Mutating a nanobody against a PadR family regulator

The target was a PadR family transcriptional regulator from an unclassified Bacteroidota bacterium, possibly just one domain of it. Every structure here, and every gain, loss or tie in binding, was computed rather than measured.

Target sequence: MYITLNKHKNAQLIYFILKVLKEKYACAHEIKLKLESAHISYQGKDFFPVLSQLLLNKHLCYNWINKKGNPVKYYHLTRNGNSFMKSIAVN

Starting nanobody: QVQLQESGGGLVQPGGSLRLSCAASGSINDDYNMGWYRQAPGKQRELVAAINGDGITIYADSVKGRFTISRDNAKNTVYLQMNSLKPEDTAVYYCTATDQENSRDYWGQGTQVTVSS

Residues are numbered sequentially along each chain, not by an antibody scheme.

In the starting model, CDR1 placed Asp30 and Asp31 against the target's Arg79, while Asn33 hydrogen-bonded to the target's Asn63 and His76. In CDR2, Asn52 met the target's His76 and Leu77, Asp54 paired with its Lys22, and Ile56 and Ile58 flanked its Tyr25. Framework residues Leu47 and Asp61 reached the target strand running from Asn63 to Lys67, and Gln100 of CDR3 lay against the target's Thr78 and Arg79.

Each round made one mutation in the template, the best nanobody so far, and was judged against it.

1. Ile56→Lys changed a CDR2 residue that packed against the target's Glu23, Lys24 and Tyr25. With this mutation, predicted affinity increased, and the variant became the template. Lys56 kept the contacts with Glu23 and Tyr25, although the binder's Asn33 stopped packing on target His76 and its Asn52 lost a hydrogen bond to the target's Leu77 backbone. A flexible, positive side chain may suit the acidic Glu23, though no salt bridge appeared.

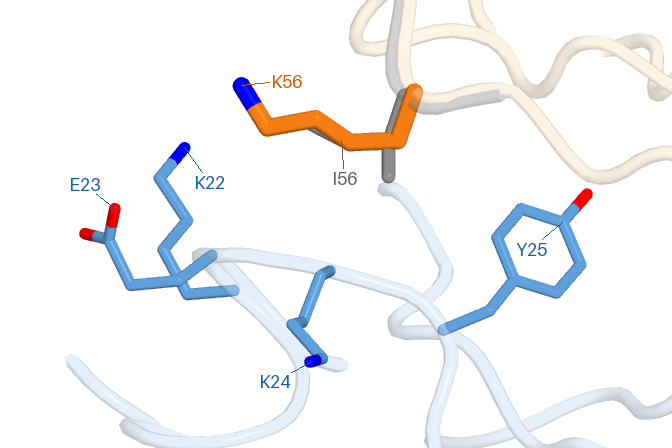
Ile56→Lys beside target Lys22, Glu23, Lys24 and Tyr25, with the old side chain gray, the new one orange and the target's residues blue. Here and below, any dashes link polar atoms that lie close in one sampled model; the text follows the consensus of the predictions, so the two can differ.

2. Asn33→Tyr replaced a CDR1 residue that hydrogen-bonded to the target's His76. Once it was made, the nanobody was predicted to grip far more loosely than the template. No reliable bound arrangement emerged, perhaps because the large ring could not fit where the small amide had sat.

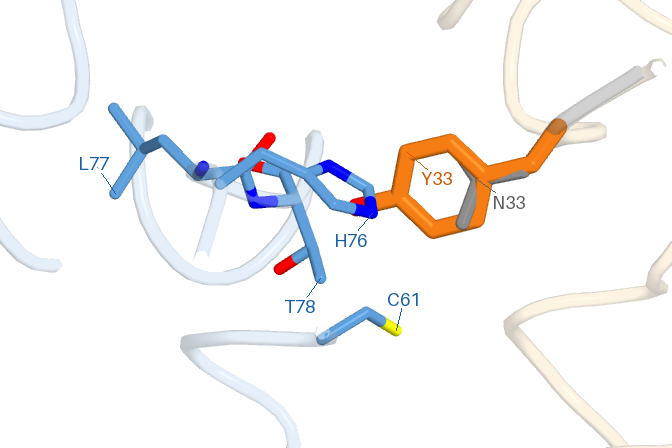
Asn33→Tyr, laid onto the template's pose, with target Cys61, His76, Leu77 and Thr78.

3. Tyr59→Val altered a CDR2 residue that only grazed the target's Ile65. I read the prediction as a non-event for binding, and the template stayed. Val59 made no lasting contact, and hydrogen bonds from binder Gln100 to target Arg79 and from binder Ser103 to target Lys58 disappeared. Position 59 probably lay too far out to matter much.

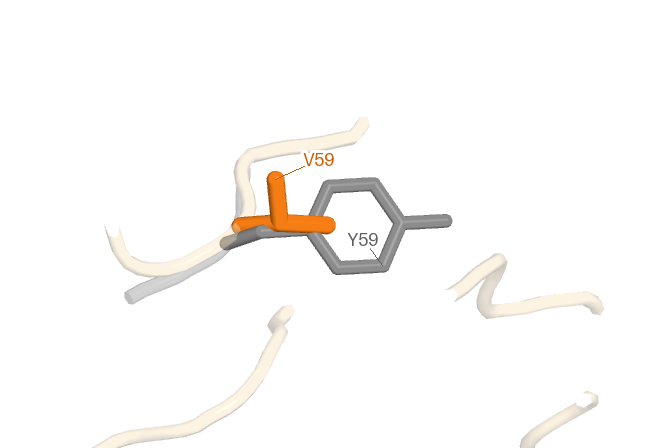
Tyr59→Val, with no target residue near enough to be drawn.

4. Lys56→Val exchanged the lysine resting on the target's Glu23 and Tyr25. According to the structural model, binding decreased sharply. Val56 touched the target's Lys24 and Tyr25 but not Glu23. At the target's His76, binder Asn33 regained its packing while Asn52 lost a hydrogen bond. Valine probably lacked the reach and charge to engage Glu23.

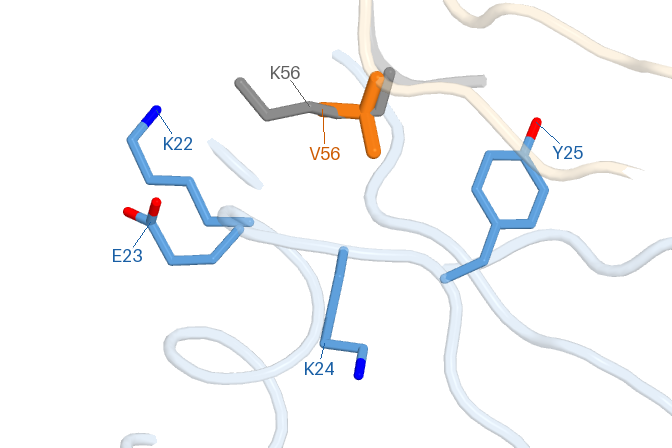
Lys56→Val with target Lys22, Glu23, Lys24 and Tyr25.

5. Ala50→Thr enlarged a CDR2 residue that lightly brushed the target's Tyr25 and Asn63. All told, the variant was predicted to bind far more weakly. The model could not dock it with confidence, suggesting little spare room around the alanine.

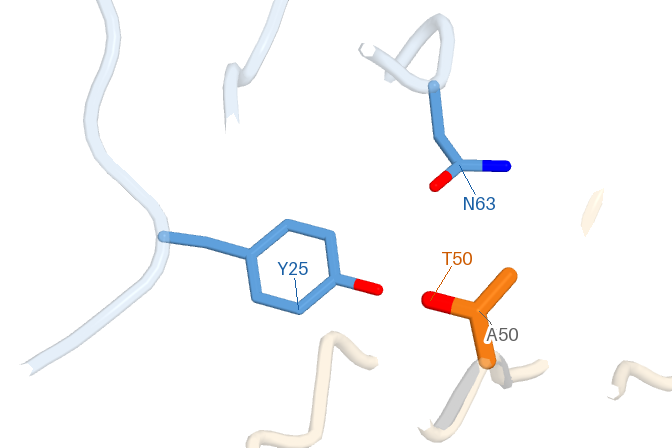
Ala50→Thr, overlaid on the template's pose, with target Tyr25 and Asn63.

6. Ala50→Val put a branched, nonpolar side chain in that same spot by the target's Tyr25 and Asn63. Predicted affinity fell steeply, and the pose was again uncertain. Valine resembles threonine in shape but has no hydroxyl, so crowding seemed a likelier cause than polarity.

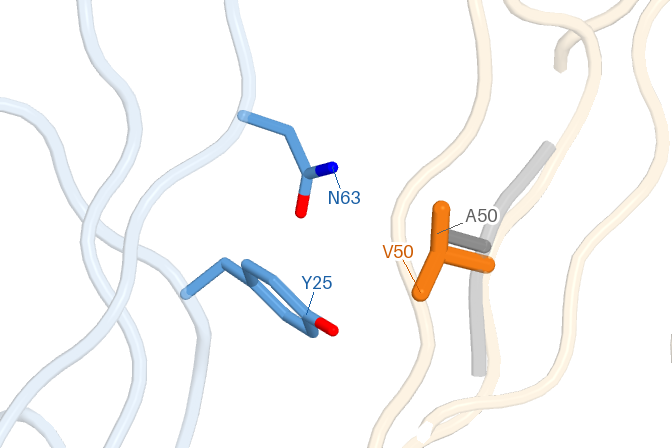
Ala50→Val with target Tyr25 and Asn63.

7. Lys56→Trp brought a large aromatic ring to the position touching the target's Glu23 and Tyr25. With it in place, the expected grip was much looser than the template's. No dependable pose was found. The rigid, uncharged ring presumably could not follow the path that lysine took.

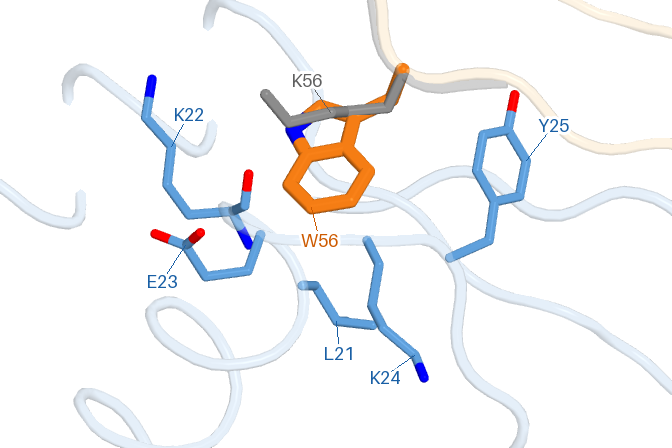
Lys56→Trp, laid onto the template's pose, with target Leu21 through Tyr25.

8. Asp54→Val changed the CDR2 residue that formed a salt bridge with Lys22, on a target helix. As I read the model, this was a heavy loss for binding. Val54 found no stable contact, although binder Asn33 packed on target His76 again. The short side chain apparently gave up the ion pair and supplied nothing in its place.

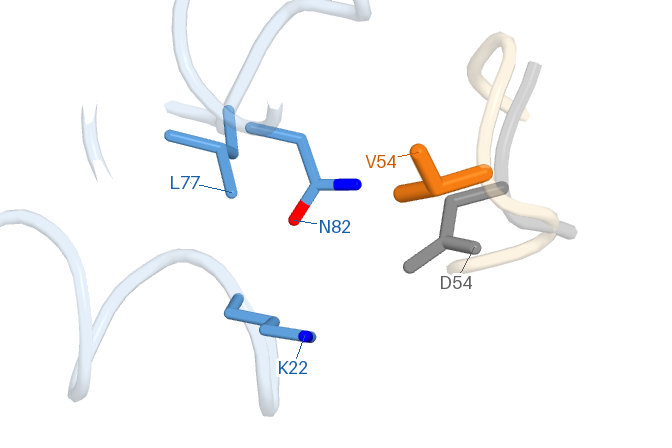
Asp54→Val with target Lys22, Leu77 and Asn82.

9. Gln100→Arg replaced a CDR3 residue that packed on the target's Thr78 and hydrogen-bonded to its Arg79 backbone. In the structural model, binding decreased greatly. Arg100 pressed against Arg79, bringing like charges together, and repulsion probably contributed. The hydrogen bonds from binder Asn52 to target His76 and from binder Ser103 to target Lys58 also vanished.

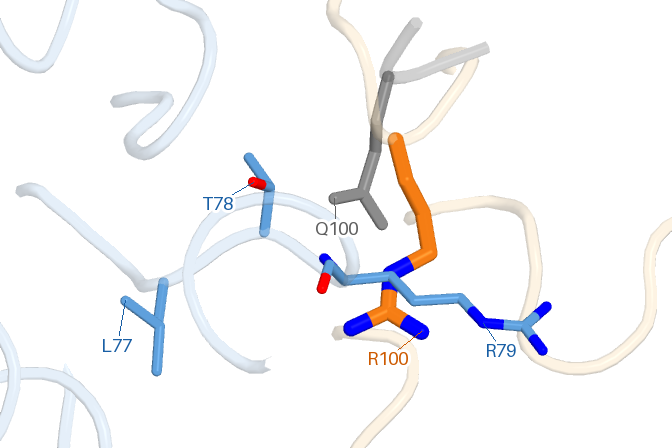
Gln100→Arg with target Leu77, Thr78 and Arg79.

10. Lys56→His set a smaller ring where lysine met the target's Glu23 and Tyr25. Overall, the variant was computed to bind much more weakly, and it had no trustworthy pose. Histidine is shorter than lysine and mostly neutral, so it probably made a poor substitute beside Glu23.

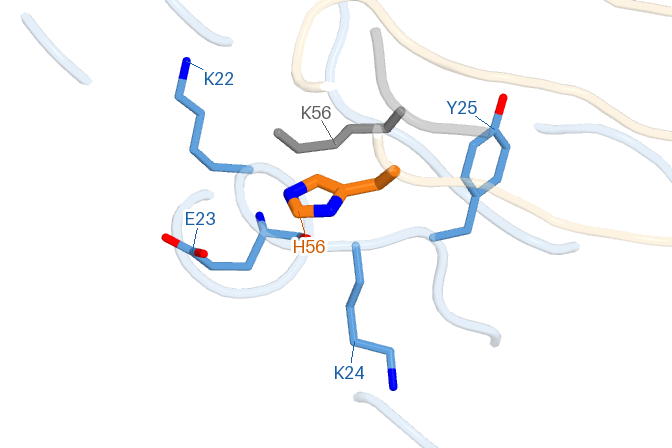
Lys56→His with target Lys22, Glu23, Lys24 and Tyr25.

11. Asp54→Thr swapped the partner of the target's Lys22 for a neutral, polar residue. With this change, predicted affinity decreased. Thr54 held no steady contact, and binder Ser103 lost its hydrogen bond to target Lys58. Like valine, threonine seemed too short to find another partner.

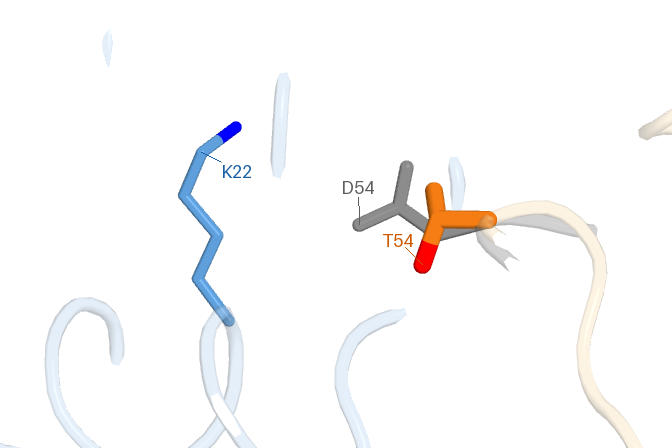
Asp54→Thr with target Lys22.

12. Ser103→Ile altered a CDR3 residue that hydrogen-bonded to Lys58, in a target loop. Once it was made, the modelled grip was far looser, with no convincing pose. That bond had disappeared harmlessly in round 3, so isoleucine's greasy bulk may have mattered more than the missing hydroxyl.

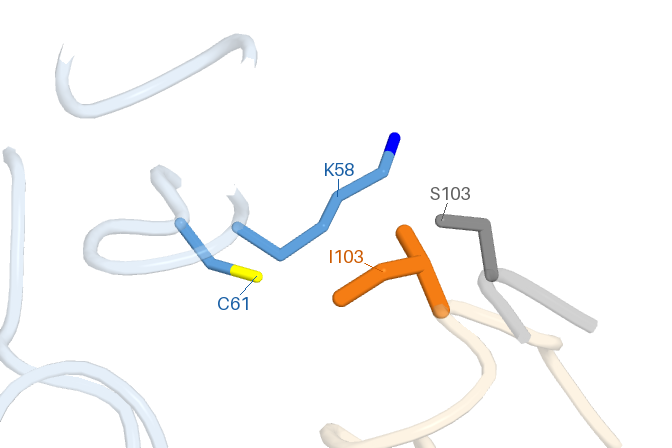
Ser103→Ile with target Lys58 and Cys61.

13. Asp54→Lys reversed the charge of the residue paired with the target's Lys22. I took the prediction as a major loss for binding. The complex could not be placed reliably, plausibly because an attraction had become a repulsion between lysines.

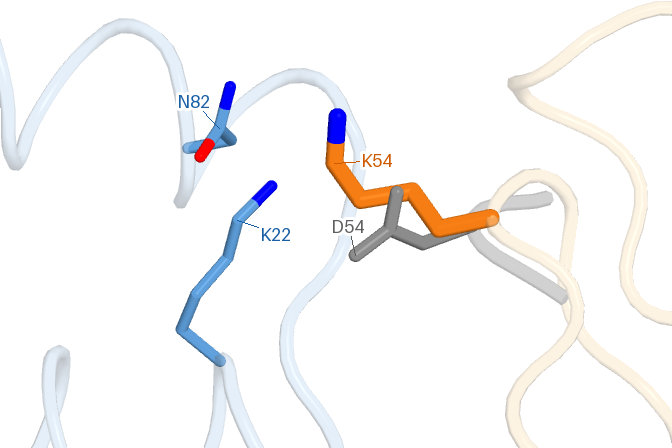
Asp54→Lys, overlaid on the template's pose, with target Lys22 and Asn82.

14. Ala50→Ser added just a hydroxyl to the residue skimming the target's Tyr25 and Asn63. According to the model, binding dropped sharply, and no clear pose remained. Together with threonine and valine, this suggested a site too snug for even a small addition, though alanine's faint contacts did not explain such sensitivity.

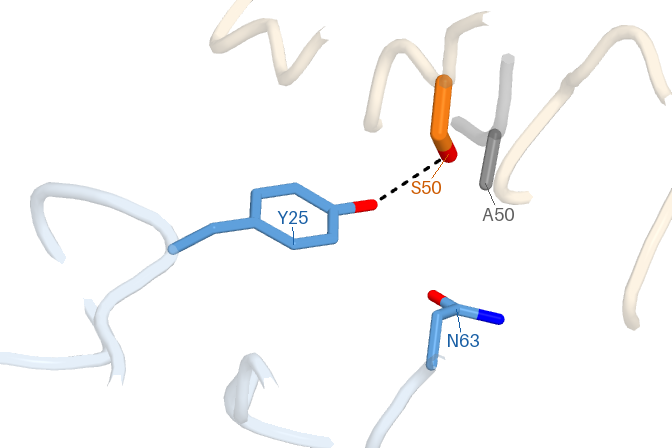
Ala50→Ser with target Tyr25 and Asn63.

15. Ile58→Asn put an amide in place of the CDR2 side chain nestled against the target's Tyr25, Ile65 and Tyr74. All told, predicted binding was far weaker, and the pose was unresolved. That aromatic and aliphatic patch probably needed a hydrophobic partner, since burying an amide there would shed water with little in return.

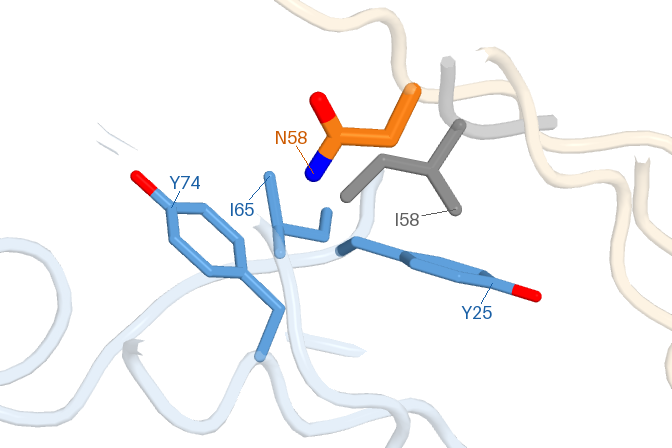
Ile58→Asn with target Tyr25, Ile65 and Tyr74.

16. Asn33→Gly removed the side chain that hydrogen-bonded to the target's His76. Without it, computed affinity decreased steeply. Gly33 made no persistent contact, and binder Gln100 lost its bond to the target's Arg79 backbone. Since tyrosine had also fared badly, the site appeared to prefer asparagine's size and polarity.

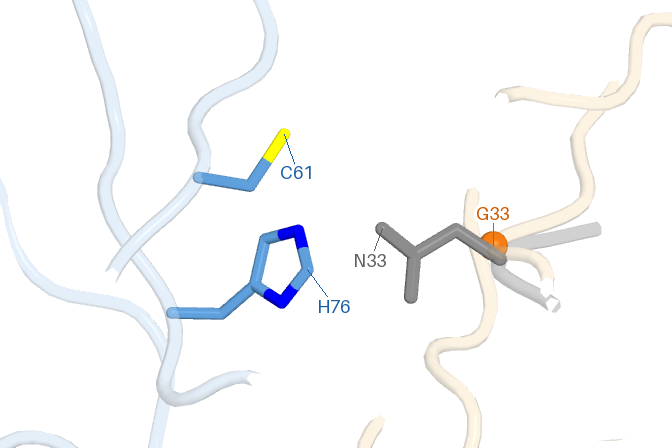
Asn33→Gly with target Cys61 and His76.

17. Asp54→Leu placed a nonpolar residue at the salt bridge with the target's Lys22. Once it was made, the nanobody was predicted to grip more tightly, and this variant became the template. Leu54 gave up the ion pair and packed against the target's Leu77 and Asn82. Branching one carbon farther out than valine or threonine, it probably reached a surface they could not, without lysine's positive charge.

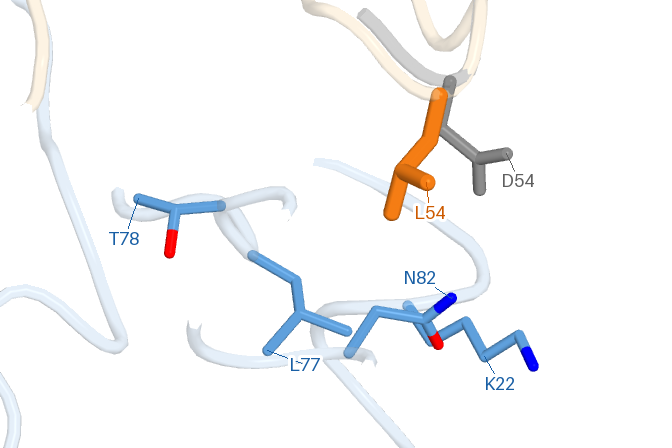
Asp54→Leu with target Lys22, Leu77, Thr78 and Asn82.

The best design overall carried Ile56→Lys + Asp54→Leu. It was predicted to bind far better than the starting nanobody, and its interface was modelled with confidence.

Final nanobody: QVQLQESGGGLVQPGGSLRLSCAASGSINDDYNMGWYRQAPGKQRELVAAINGLGKTIYADSVKGRFTISRDNAKNTVYLQMNSLKPEDTAVYYCTATDQENSRDYWGQGTQVTVSS

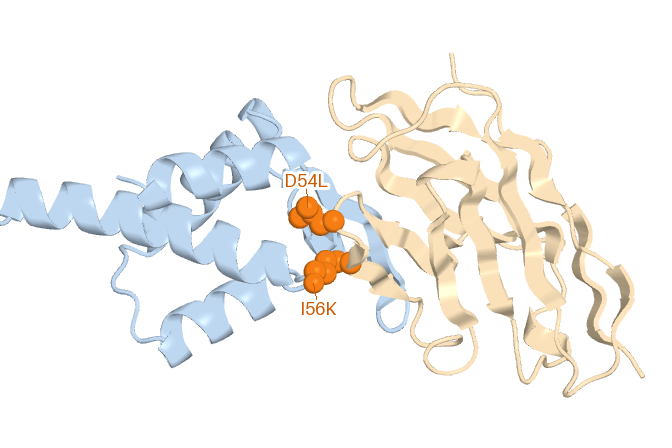
The whole final complex, with the target pale blue, the nanobody pale orange and the side chains that differ from the start as orange spheres.

For this target, the predictions favored an interface centered on CDR2. Binder position 54 did best with leucine, nonpolar and long enough to reach the target's Leu77 and Asn82. Position 56 favored a long, flexible, positive lysine against the target's Glu23 and Tyr25, and position 58 a hydrophobic isoleucine against its Tyr25, Ile65 and Tyr74. Alanine was preferred at position 50, and asparagine at position 33, beside the target's His76.

Other binder residues supported the final model. Asn52 hydrogen-bonded to the target's His76, Gln100 packed on its Cys61 and Thr78, and the Glu101 backbone bonded to its Lys58. In the framework, Leu47 covered the target's Asn63 and Ile65, and Asp61 paired with its Lys67. Of these, only Gln100 was mutated, so the preferences of the rest remained untested.

The predictions argued against anything larger than alanine at binder position 50, rings or valine at 56, short branched residues at 54, a polar amide at 58, tyrosine or glycine at 33, and greasy bulk at 103. They also disfavored positive charge at 54 and 100, facing the target's Lys22 and Arg79. Giving up the salt bridge at 54 was predicted to pay only when new packing took its place.